The target is a DUF3850 domain-containing protein from Bacillota.

Target sequence: MKEHSLKLRQPYYADVESGKKTFEIRKADRNYEVGDVLILEEVECANDLSYRFTGRNLLRRIVYITDFMQRAGYVVLGLEPYCDDYNVGSESLTTVDEVTAYDPHVDKV

Starting binder, a nanobody numbered sequentially along its chain: QVQLVESGGGLVQAEGSLRLSCLVSGDVKRFILMGWYRQAPGKQREFVARITNSGNIVYADSVRGRFTISKDNSKKTLYLQMGSLQPEDTAVYYCRLWGSKSYWGQGTQVTVSS

Predicted starting complex, target first:
């Protein structure tokens, strides 16, 4: 299992966070595999047109990959919420990614 | 069953240094993403730094160059070396582990006197 850090602009980050957007379309500039984890980094456009990390992250697991009808070199990554791995078959109740995606800099807590 | 316990906070003079530690206990196998946040009185909790399992690091602009995040996987411990401390760094510092949900420590107080 590999991890991949990807930048995601605020509107699209919010859509993933809410569960509305369950996929990413990305250049296959690295070896994505089913079971890999995406670390999605929320970024905003700064006054100098650069992108700045807002301090918010999301974890998603790749569960599906296709390049069907994509431009050459691009893939669609199907995503699900990241679930903890436990030792010796132990499991906790699965939580929705709203808890995982929750960062205090966006919402008063 | 995951718990995070911060330590190493305290009172320090301006321009001083402190090293914070966060011990992770529990049976989770993987630590994909860990980080530090802080909250000053009357302010929102703000991002300080985070580190991935592969060692990729991001800092908030306000601490870049002064703070160093690191971890020791064998000890299940996350560190924050804080240097050139200023009164505006005064806050409760929290450790965070991203997983199925966010796991937070209880916080450790850092007070920087002028």
């Amino acid at each position: 299992m590999k991890e991949h850090s990807l930048k995601l602009r605020q509107p699209y980050y919010a859509d993933v966070e809410s569960g509305k957007k369950t996929f990413e379309i990305r250049k296959a500039d690295r070896n994505y595999e089913v079971g890999d984890v995406l670390i999605l980094e929320e970024v905003e456009c700064a006054n100098d047109l650069s992108y700045r990390f807002t301090g918010r992250n999301l974890l998603r697991r790749i569960v599906y990959i296709t390049d069907f009808m994509q431009r050459a070199g691009y893939v669609v990554l199907g995503l699900e919420p990241y679930c903890d791995d436990y030792n010796v078959g132990s499991e906790s109740l699965t939580t929705v990614d709203e808890v995982t995606a929750y960062d205090p800099h966006v919402d008063k807590v | 069953q995951v718990q995070l316990v911060e330590s190493g906070g305290g009172l320090v003079q301006a321009e001083g240094s402190l090293r914070l530690s966060c011990l992770v206990s529990g049976d989770v196998k993987r630590f994909i993403l860990m980080g530090w946040y802080r909250q000053a009185p009357g302010k929102q909790r703000e991002f300080v730094a985070r580190i991935t399992n592969s060692g990729n690091i991001v800092y908030a602009d306000s601490v870049r160059g002064r703070f160093t995040i690191s971890k020791d996987n064998s000890k299940k411990t996350l560190y924050l070396q804080m240097g050139s401390l200023q009164p505006e760094d005064t806050a409760v510092y929290y450790c965070r582990l991203w997983g199925s949900k966010s796991y937070w420590g209880q916080g450790t107080q850092v007070t920087v006197s002028s």

All structures and outcomes here come from computed predictions of the interface, not from measurements.

## Mutant 1: S102G

Problem: How is predicted binding affected by S102G?

Solution: It isn't, really. Binder position 102, in CDR3, makes no steady contact with the target as either serine or glycine, so the hydroxyl appears dispensable. The starting design remains the parent sequence.

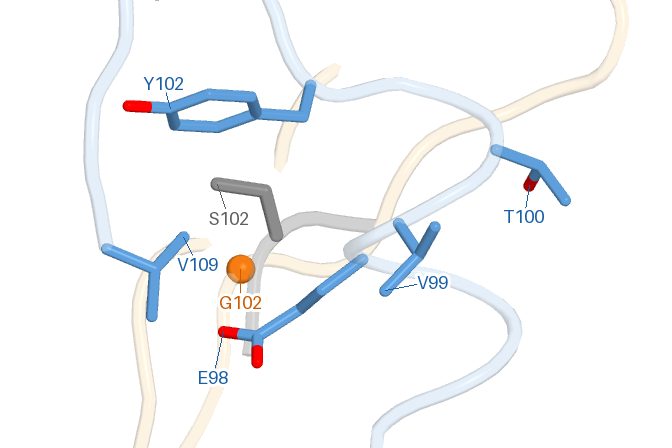
S102G near target Glu98, Val99 and Thr100, with the old side chain gray, the new one orange and target residues blue. Each close-up shows one of several predicted models, with close polar atoms joined by dashes; some don't hold up in repeat predictions, and the text doesn't count them.

## Mutant 2: L33I

Problem: Does L33I bring about stronger predicted binding than the parent sequence?

Solution: No, it weakens greatly. In CDR1, binder Leu33 rests against target Asn57. Isoleucine also reaches target Ile39 and Leu59, but the binder shifts, and its Val28 and Lys29 lose packing against the target's Tyr86 and Asp85. Branching next to the backbone may fit poorly here. The edit is dropped.

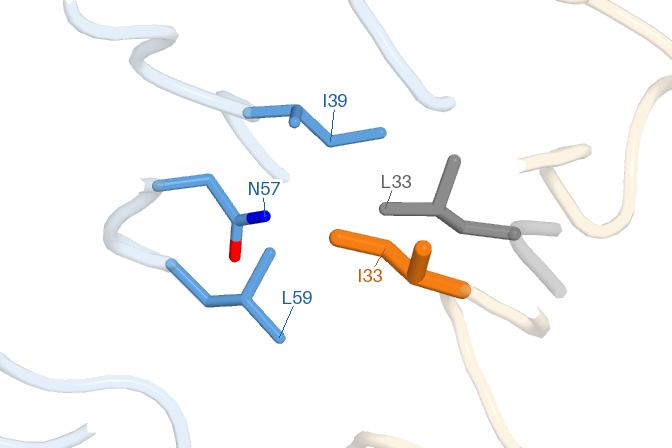
L33I with target Ile39, Asn57 and Leu59.

## Mutant 3: G55D

Problem: For predicted binding, is the G55D mutant an upgrade or a downgrade?

Solution: An upgrade. Neither glycine nor aspartate at this CDR2 position touches the target steadily, and binder Arg45 loses its contact with target Pro104, so the contacts do not explain the gain. G55D joins the parent sequence.

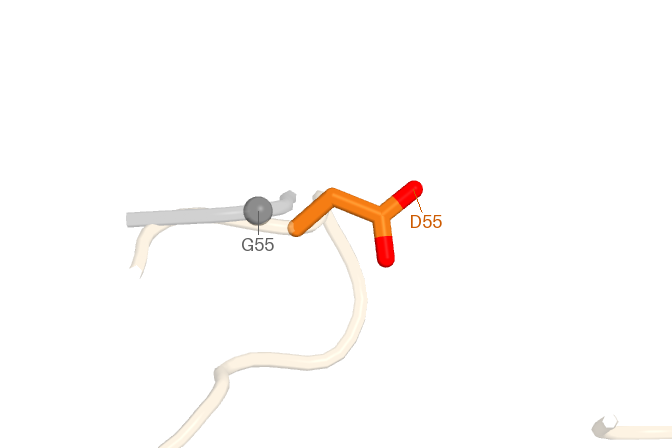
G55D, with no target residue near enough to draw.

## Mutant 4: G99S

Problem: Does G99S cost us anything in predicted binding?

Solution: Yes, binding is weaker. Binder Gly99 in CDR3 only grazes target Leu59, Tyr82 and Asp84. Serine adds a hydrogen bond to that aspartate, but the binder moves and its Lys29 loses a backbone hydrogen bond with target Asp85. Glycine's small size or flexibility may matter more than the extra bond, and it stays.

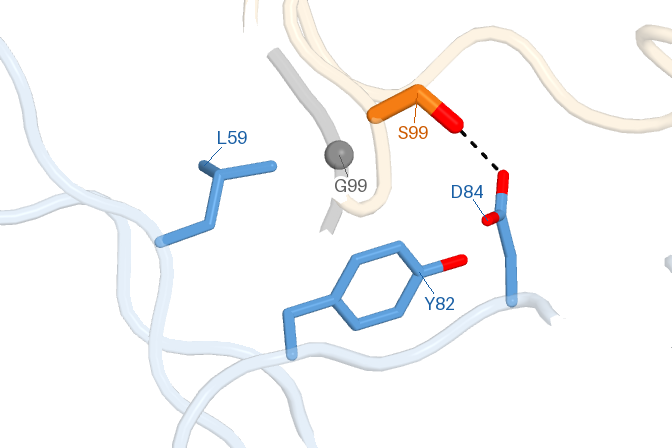
G99S with target Leu59, Tyr82 and Asp84.

## Mutant 5: S100I

Problem: Does S100I weaken or strengthen the binder's predicted grip?

Solution: It weakens it sharply. Binder Ser100 in CDR3 hydrogen-bonds to Asp84, in a target loop, through both backbone and side chain. Isoleucine merely leans on that residue, and in the shifted pose binder Tyr103 loses its hold on it too. The larger side chain probably crowds the loop. The edit is discarded.

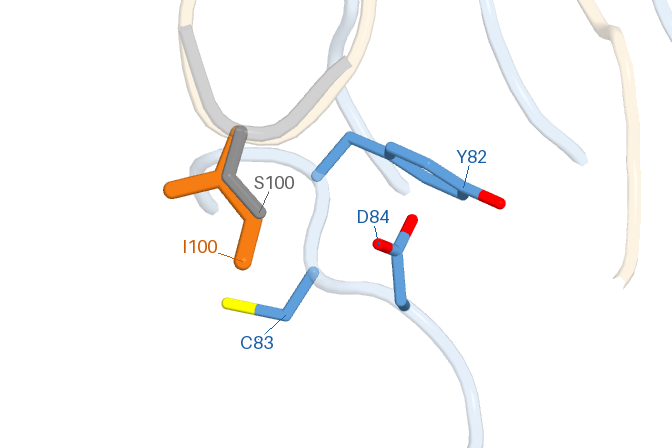
S100I with target Tyr82, Cys83 and Asp84, the old binder overlaid on the new pose.

## Mutant 6: R30Y and L33I

Problem: Should we expect R30Y with L33I to leave binding intact, or change it?

Solution: Change it, much for the worse. In the parent's CDR1, Arg30 touches target Met1 and forms a salt bridge with target Asp85, while Leu33 lies against target Asn57 and Leu59. The mutant cannot be placed reliably on the target. L33I was already damaging alone, so the share due to R30Y is unknown. Neither is kept.

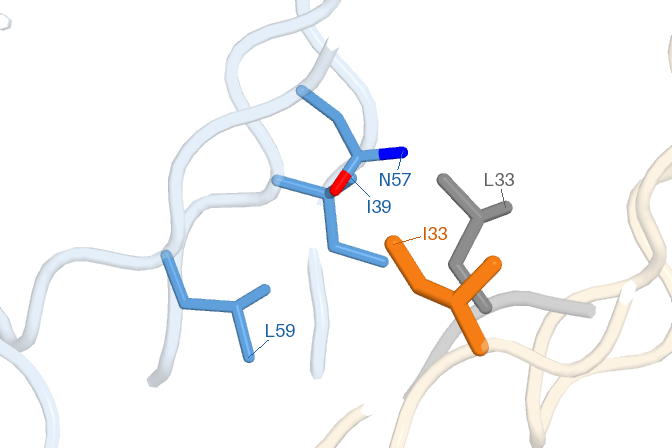
L33I in the double mutant, with target Ile39, Asn57 and Leu59.

## Mutant 7: S100N

Problem: What does S100N do to predicted binding?

Solution: It lowers it. Of the hydrogen bonds from binder Ser100 to target Asp84, asparagine retains only the one made by its backbone. The binder again shifts, separating its Tyr103 from that aspartate. Polarity alone does not seem to suffice, which points to size. Serine stays.

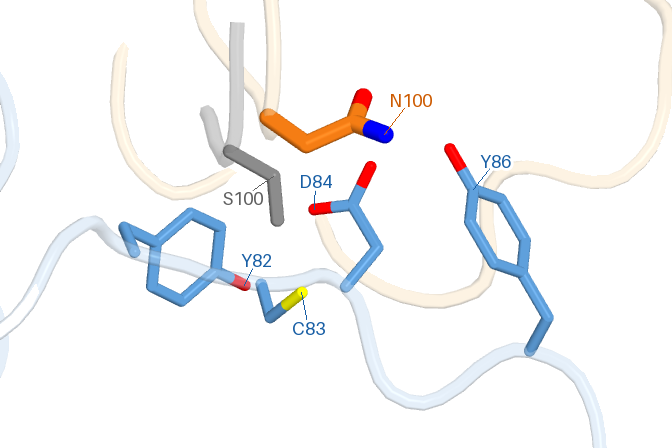
S100N with target Tyr82, Cys83, Asp84 and Tyr86.

## Mutant 8: N53S and S100F

Problem: Do N53S and S100F together give stronger predicted binding?

Solution: No, much weaker. In CDR2, Ser53 still hydrogen-bonds to target Glu3, through its side chain where Asn53 used the backbone. Binder Phe100 keeps a backbone bond to target Asp84 and reaches target Pro81 and Tyr82, but the pose changes and binder Tyr103 loses its hydrogen bond. This fits crowding at position 100, though neither edit is isolated. Both are dropped.

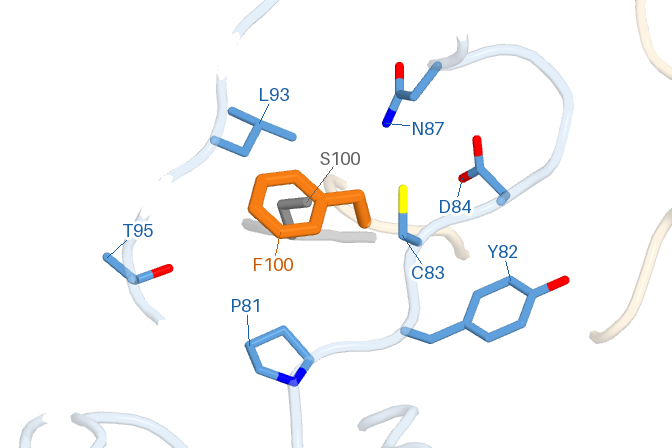
S100F with target Pro81, Tyr82, Cys83 and Asp84.

## Mutant 9: W98L

Problem: Is W98L a predicted upgrade or downgrade?

Solution: An upgrade. Binder Trp98 in CDR3 lies on target Asn57 and Leu59 and hydrogen-bonds to the Asn57 backbone. Leucine gives up that bond but covers target Asn57, Leu58 and Leu59, while binder Arg96 now bonds to the same backbone. The smaller hydrophobic side chain probably sits more snugly on this strand. W98L joins G55D in the parent sequence.

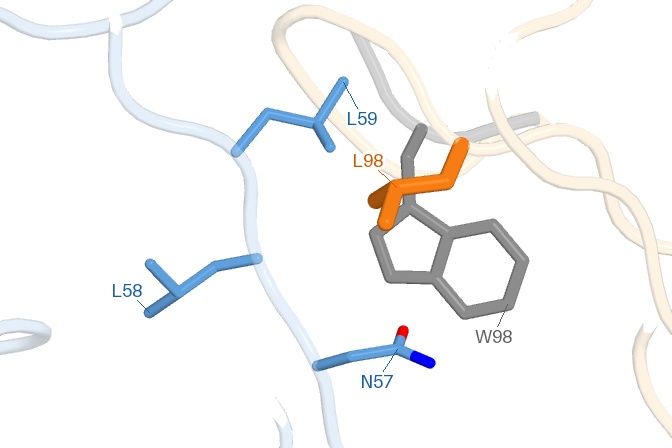
W98L with target Asn57, Leu58 and Leu59.

## Mutant 10: L98V

Problem: Does L98V carry a cost in predicted binding?

Solution: Yes, a large one. Of the three target strand residues that binder Leu98 touches, valine reaches only Leu59, and the binder shifts. One carbon shorter, it seems too small to span the patch. Leucine is retained.

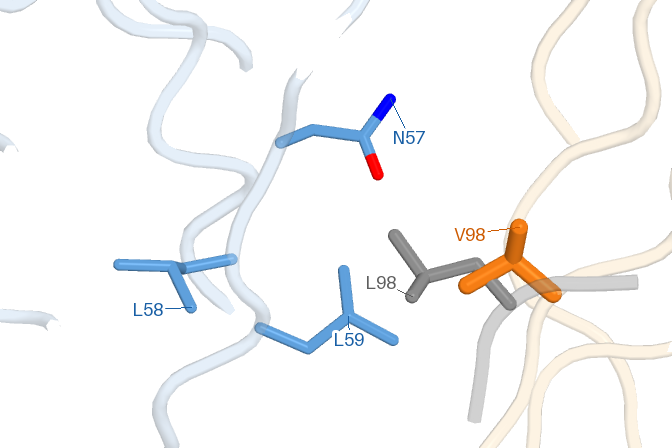
L98V with target Asn57, Leu58 and Leu59.

## Mutant 11: I32F and G99S

Problem: Do I32F and G99S loosen or tighten the predicted grip?

Solution: They loosen it. In CDR1, Phe32 meets the same target residues as Ile32: Glu3, Val37, Ile39, Leu59 and Tyr82. Binder Ser99 only brushes the target. The pose moves, and binder Asp27 parts from target Asn87. G99S was unfavorable on an earlier parent, so this pair cannot tell us about I32F alone. Neither carries forward.

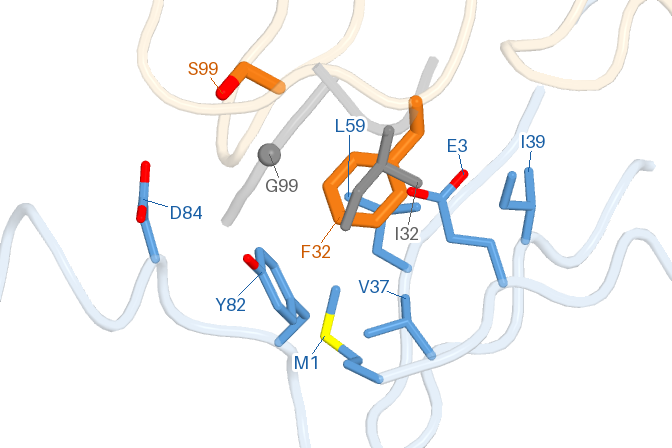
I32F and G99S with target Glu3, Val37, Ile39, Leu59, Tyr82 and Asp84.

## Mutant 12: I32F

Problem: Should we expect I32F alone to preserve binding, or change it?

Solution: Change it, for the worse. The ring keeps isoleucine's partners, yet the binder shifts, its Asp27 leaving target Asn87 and its Thr52 leaving target Ile39. This largely hydrophobic patch seems adequately filled already, so extra bulk may displace neighbors. Isoleucine stays.

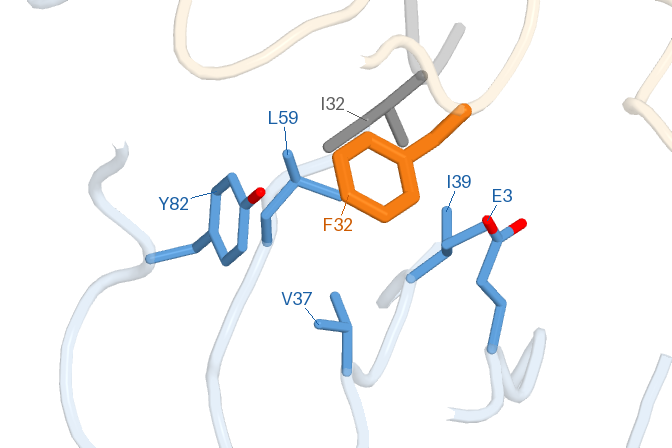
I32F with target Glu3, Val37, Ile39, Leu59 and Tyr82.

## Mutant 13: L98F

Problem: How does predicted binding respond to L98F?

Solution: Very negatively. Binder Phe98 keeps target Asn57 but loses Leu58 and Leu59. In the altered pose its backbone bonds to target Tyr86, while binder Arg96 loses both hydrogen bonds to target Asn57. With tryptophan, valine and phenylalanine all behind leucine, shape appears to count as well as hydrophobicity. The edit is dropped.

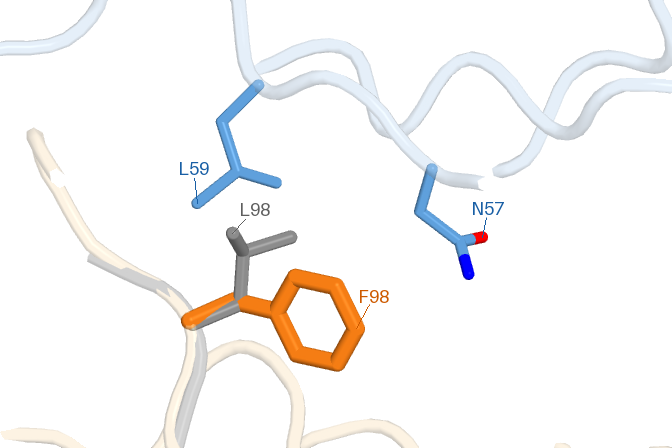
L98F with target Asn57 and Leu59, the old binder overlaid on the new pose.

## Mutant 14: Y103S

Problem: Does Y103S strengthen predicted binding?

Solution: No, it weakens it greatly. Binder Tyr103 in CDR3 both presses against target Asp84 and hydrogen-bonds to it. Serine does neither, and in the shifted pose only skims target Asp97, Thr100 and Ala101. It has a hydroxyl, but presumably lacks the reach and surface that the ring supplies. Tyrosine stays.

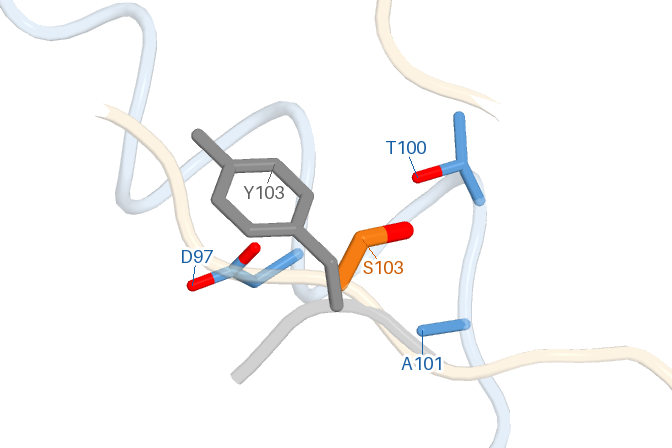
Y103S with target Asp97, Thr100 and Ala101, the old binder overlaid on the new pose.

## Mutant 15: F31I

Problem: Is F31I a step up or down in predicted binding?

Solution: A long step down. Neither side chain at this CDR1 position touches the target steadily, yet the binder moves, and its Asp27 and Lys29 lose contacts with target Asn87 and Asp85. Phe31 may support the loop's shape, though the contacts cannot establish that. It is retained.

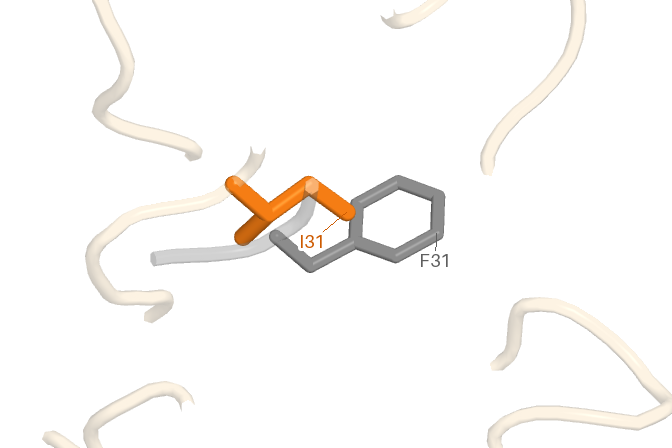
F31I, the old binder overlaid on the new pose, with no target residue near enough to draw.

## Mutant 16: T52L and S100A

Problem: Do T52L and S100A cost any predicted binding?

Solution: No, the mutant gains binding. In CDR2, Leu52 lies against target Ile39 as Thr52 did, offering a more hydrophobic partner. Binder Ala100 gives up serine's side-chain bond to target Asp84, keeps the backbone bond and nestles against target Cys83. This suggests position 100 needs smallness more than a hydroxyl, although neither edit can be credited separately. Both enter the parent sequence.

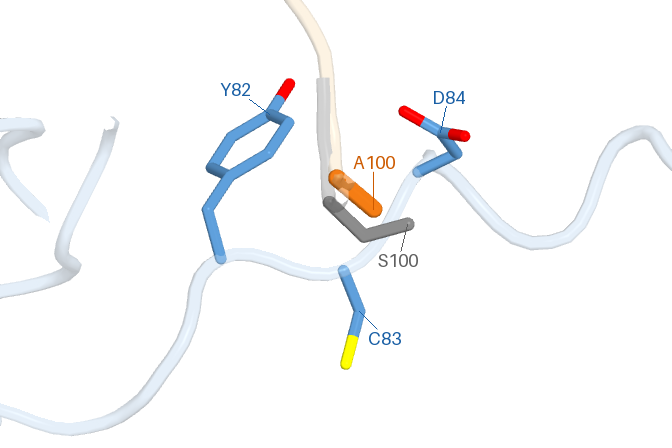
S100A with target Tyr82, Cys83 and Asp84.

## Mutant 17: R50H

Problem: Is R50H predicted to weaken or strengthen the grip?

Solution: To weaken it severely. Binder Arg50 in CDR2 forms a salt bridge with Glu41 on a target strand, and with histidine no dependable pose emerges. Shorter and mostly uncharged at neutral pH, histidine probably cannot sustain that pairing. Arginine stays.

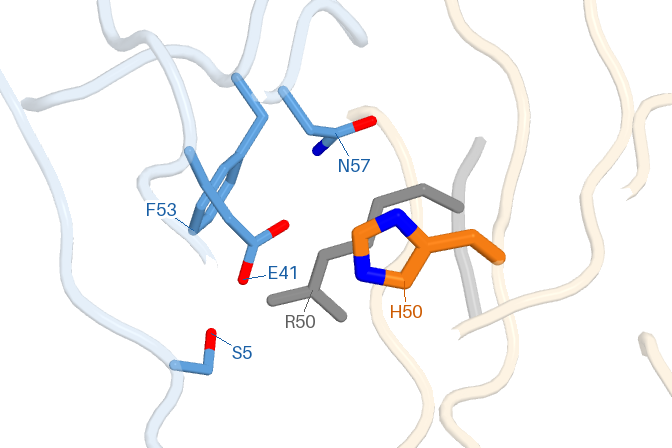
R50H with target Ser5, Glu41, Phe53 and Asn57.

## Mutant 18: V28T

Problem: Should we expect binding to hold or change with V28T?

Solution: To change, for the worse. Position 28 in CDR1 has no steady target contact before or after. Still, the binder shifts, its Asp27 losing target Asn87 and its Leu98 losing target Leu58. Why swapping a methyl for a hydroxyl does this is unclear from the contacts. The edit is discarded.

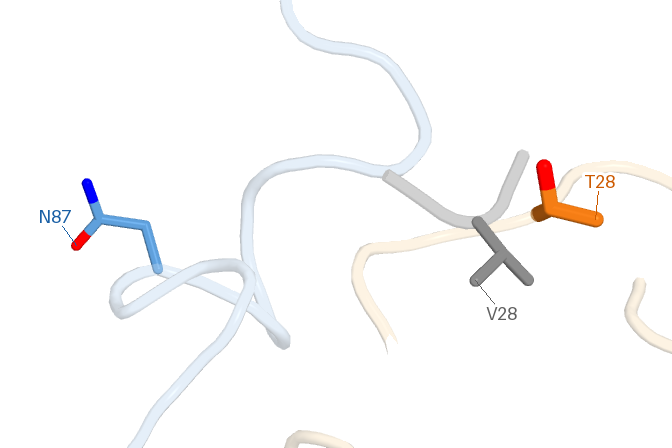
V28T near target Asn87.

## Mutant 19: D27S and R30H

Problem: How is predicted binding affected by D27S with R30H?

Solution: Very negatively. In CDR1, Ser27 loses the contact Asp27 made with target Asn87, and His30 trades arginine's packing on target Met1 for a hydrogen bond to target Glu3. The binder shifts, and its Ala100 loses the backbone bond to target Asp84. Either edit could be responsible, and neither is kept.

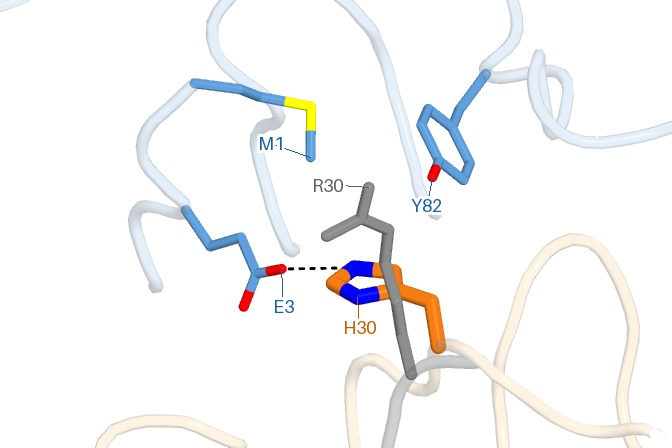
R30H with target Met1, Glu3 and Tyr82, the old binder overlaid on the new pose.

## What the target wants

The best design is mutant 16, carrying T52L, G55D, W98L and S100A. Its modelled interface is confident, and it is predicted to bind far better than the starting design.

Final sequence: QVQLVESGGGLVQAEGSLRLSCLVSGDVKRFILMGWYRQAPGKQREFVARILNSDNIVYADSVRGRFTISKDNSKKTLYLQMGSLQPEDTAVYYCRLLGAKSYWGQGTQVTVSS

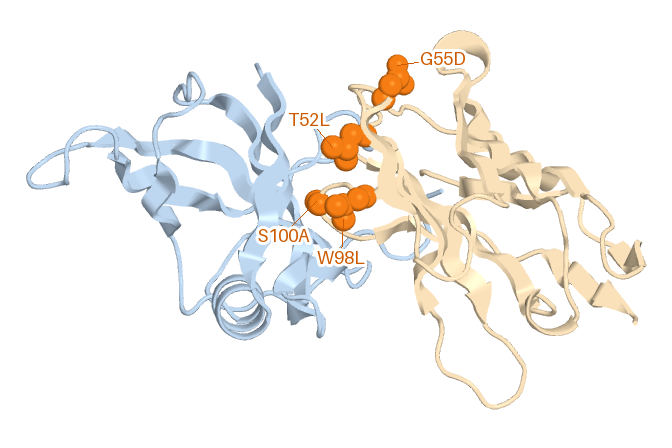
The final complex, with the target pale blue, the binder pale orange and side chains that differ from the start as orange spheres.

On the target's strands, the predictions favor medium-sized aliphatic side chains: binder Leu98 across target Asn57 to Leu59, Ile32 against target Ile39 and Leu59, and Leu33 on target Asn57. Binder Leu52 also meets target Ile39, though its benefit is seen only together with Ala100.

For polar contacts, they favor the long, charged binder Arg50 opposite target Glu41, and Tyr103 reaching target Asp84. Binder Arg96 bonds to target Asn57 but is never varied. Beside the target's Asp84 loop, the binder does best staying small, with glycine at 99 and alanine or serine at 100.

The predictions argue against aromatic rings at binder positions 32 and 98, valine at 98, isoleucine at 33, larger residues at 100, and shorter ones at 50 or 103. They also favor keeping binder Val28 and Phe31 and adopting Asp55, although none steadily touches the target. Added contacts are no guarantee of predicted gain when the binder shifts and loses others.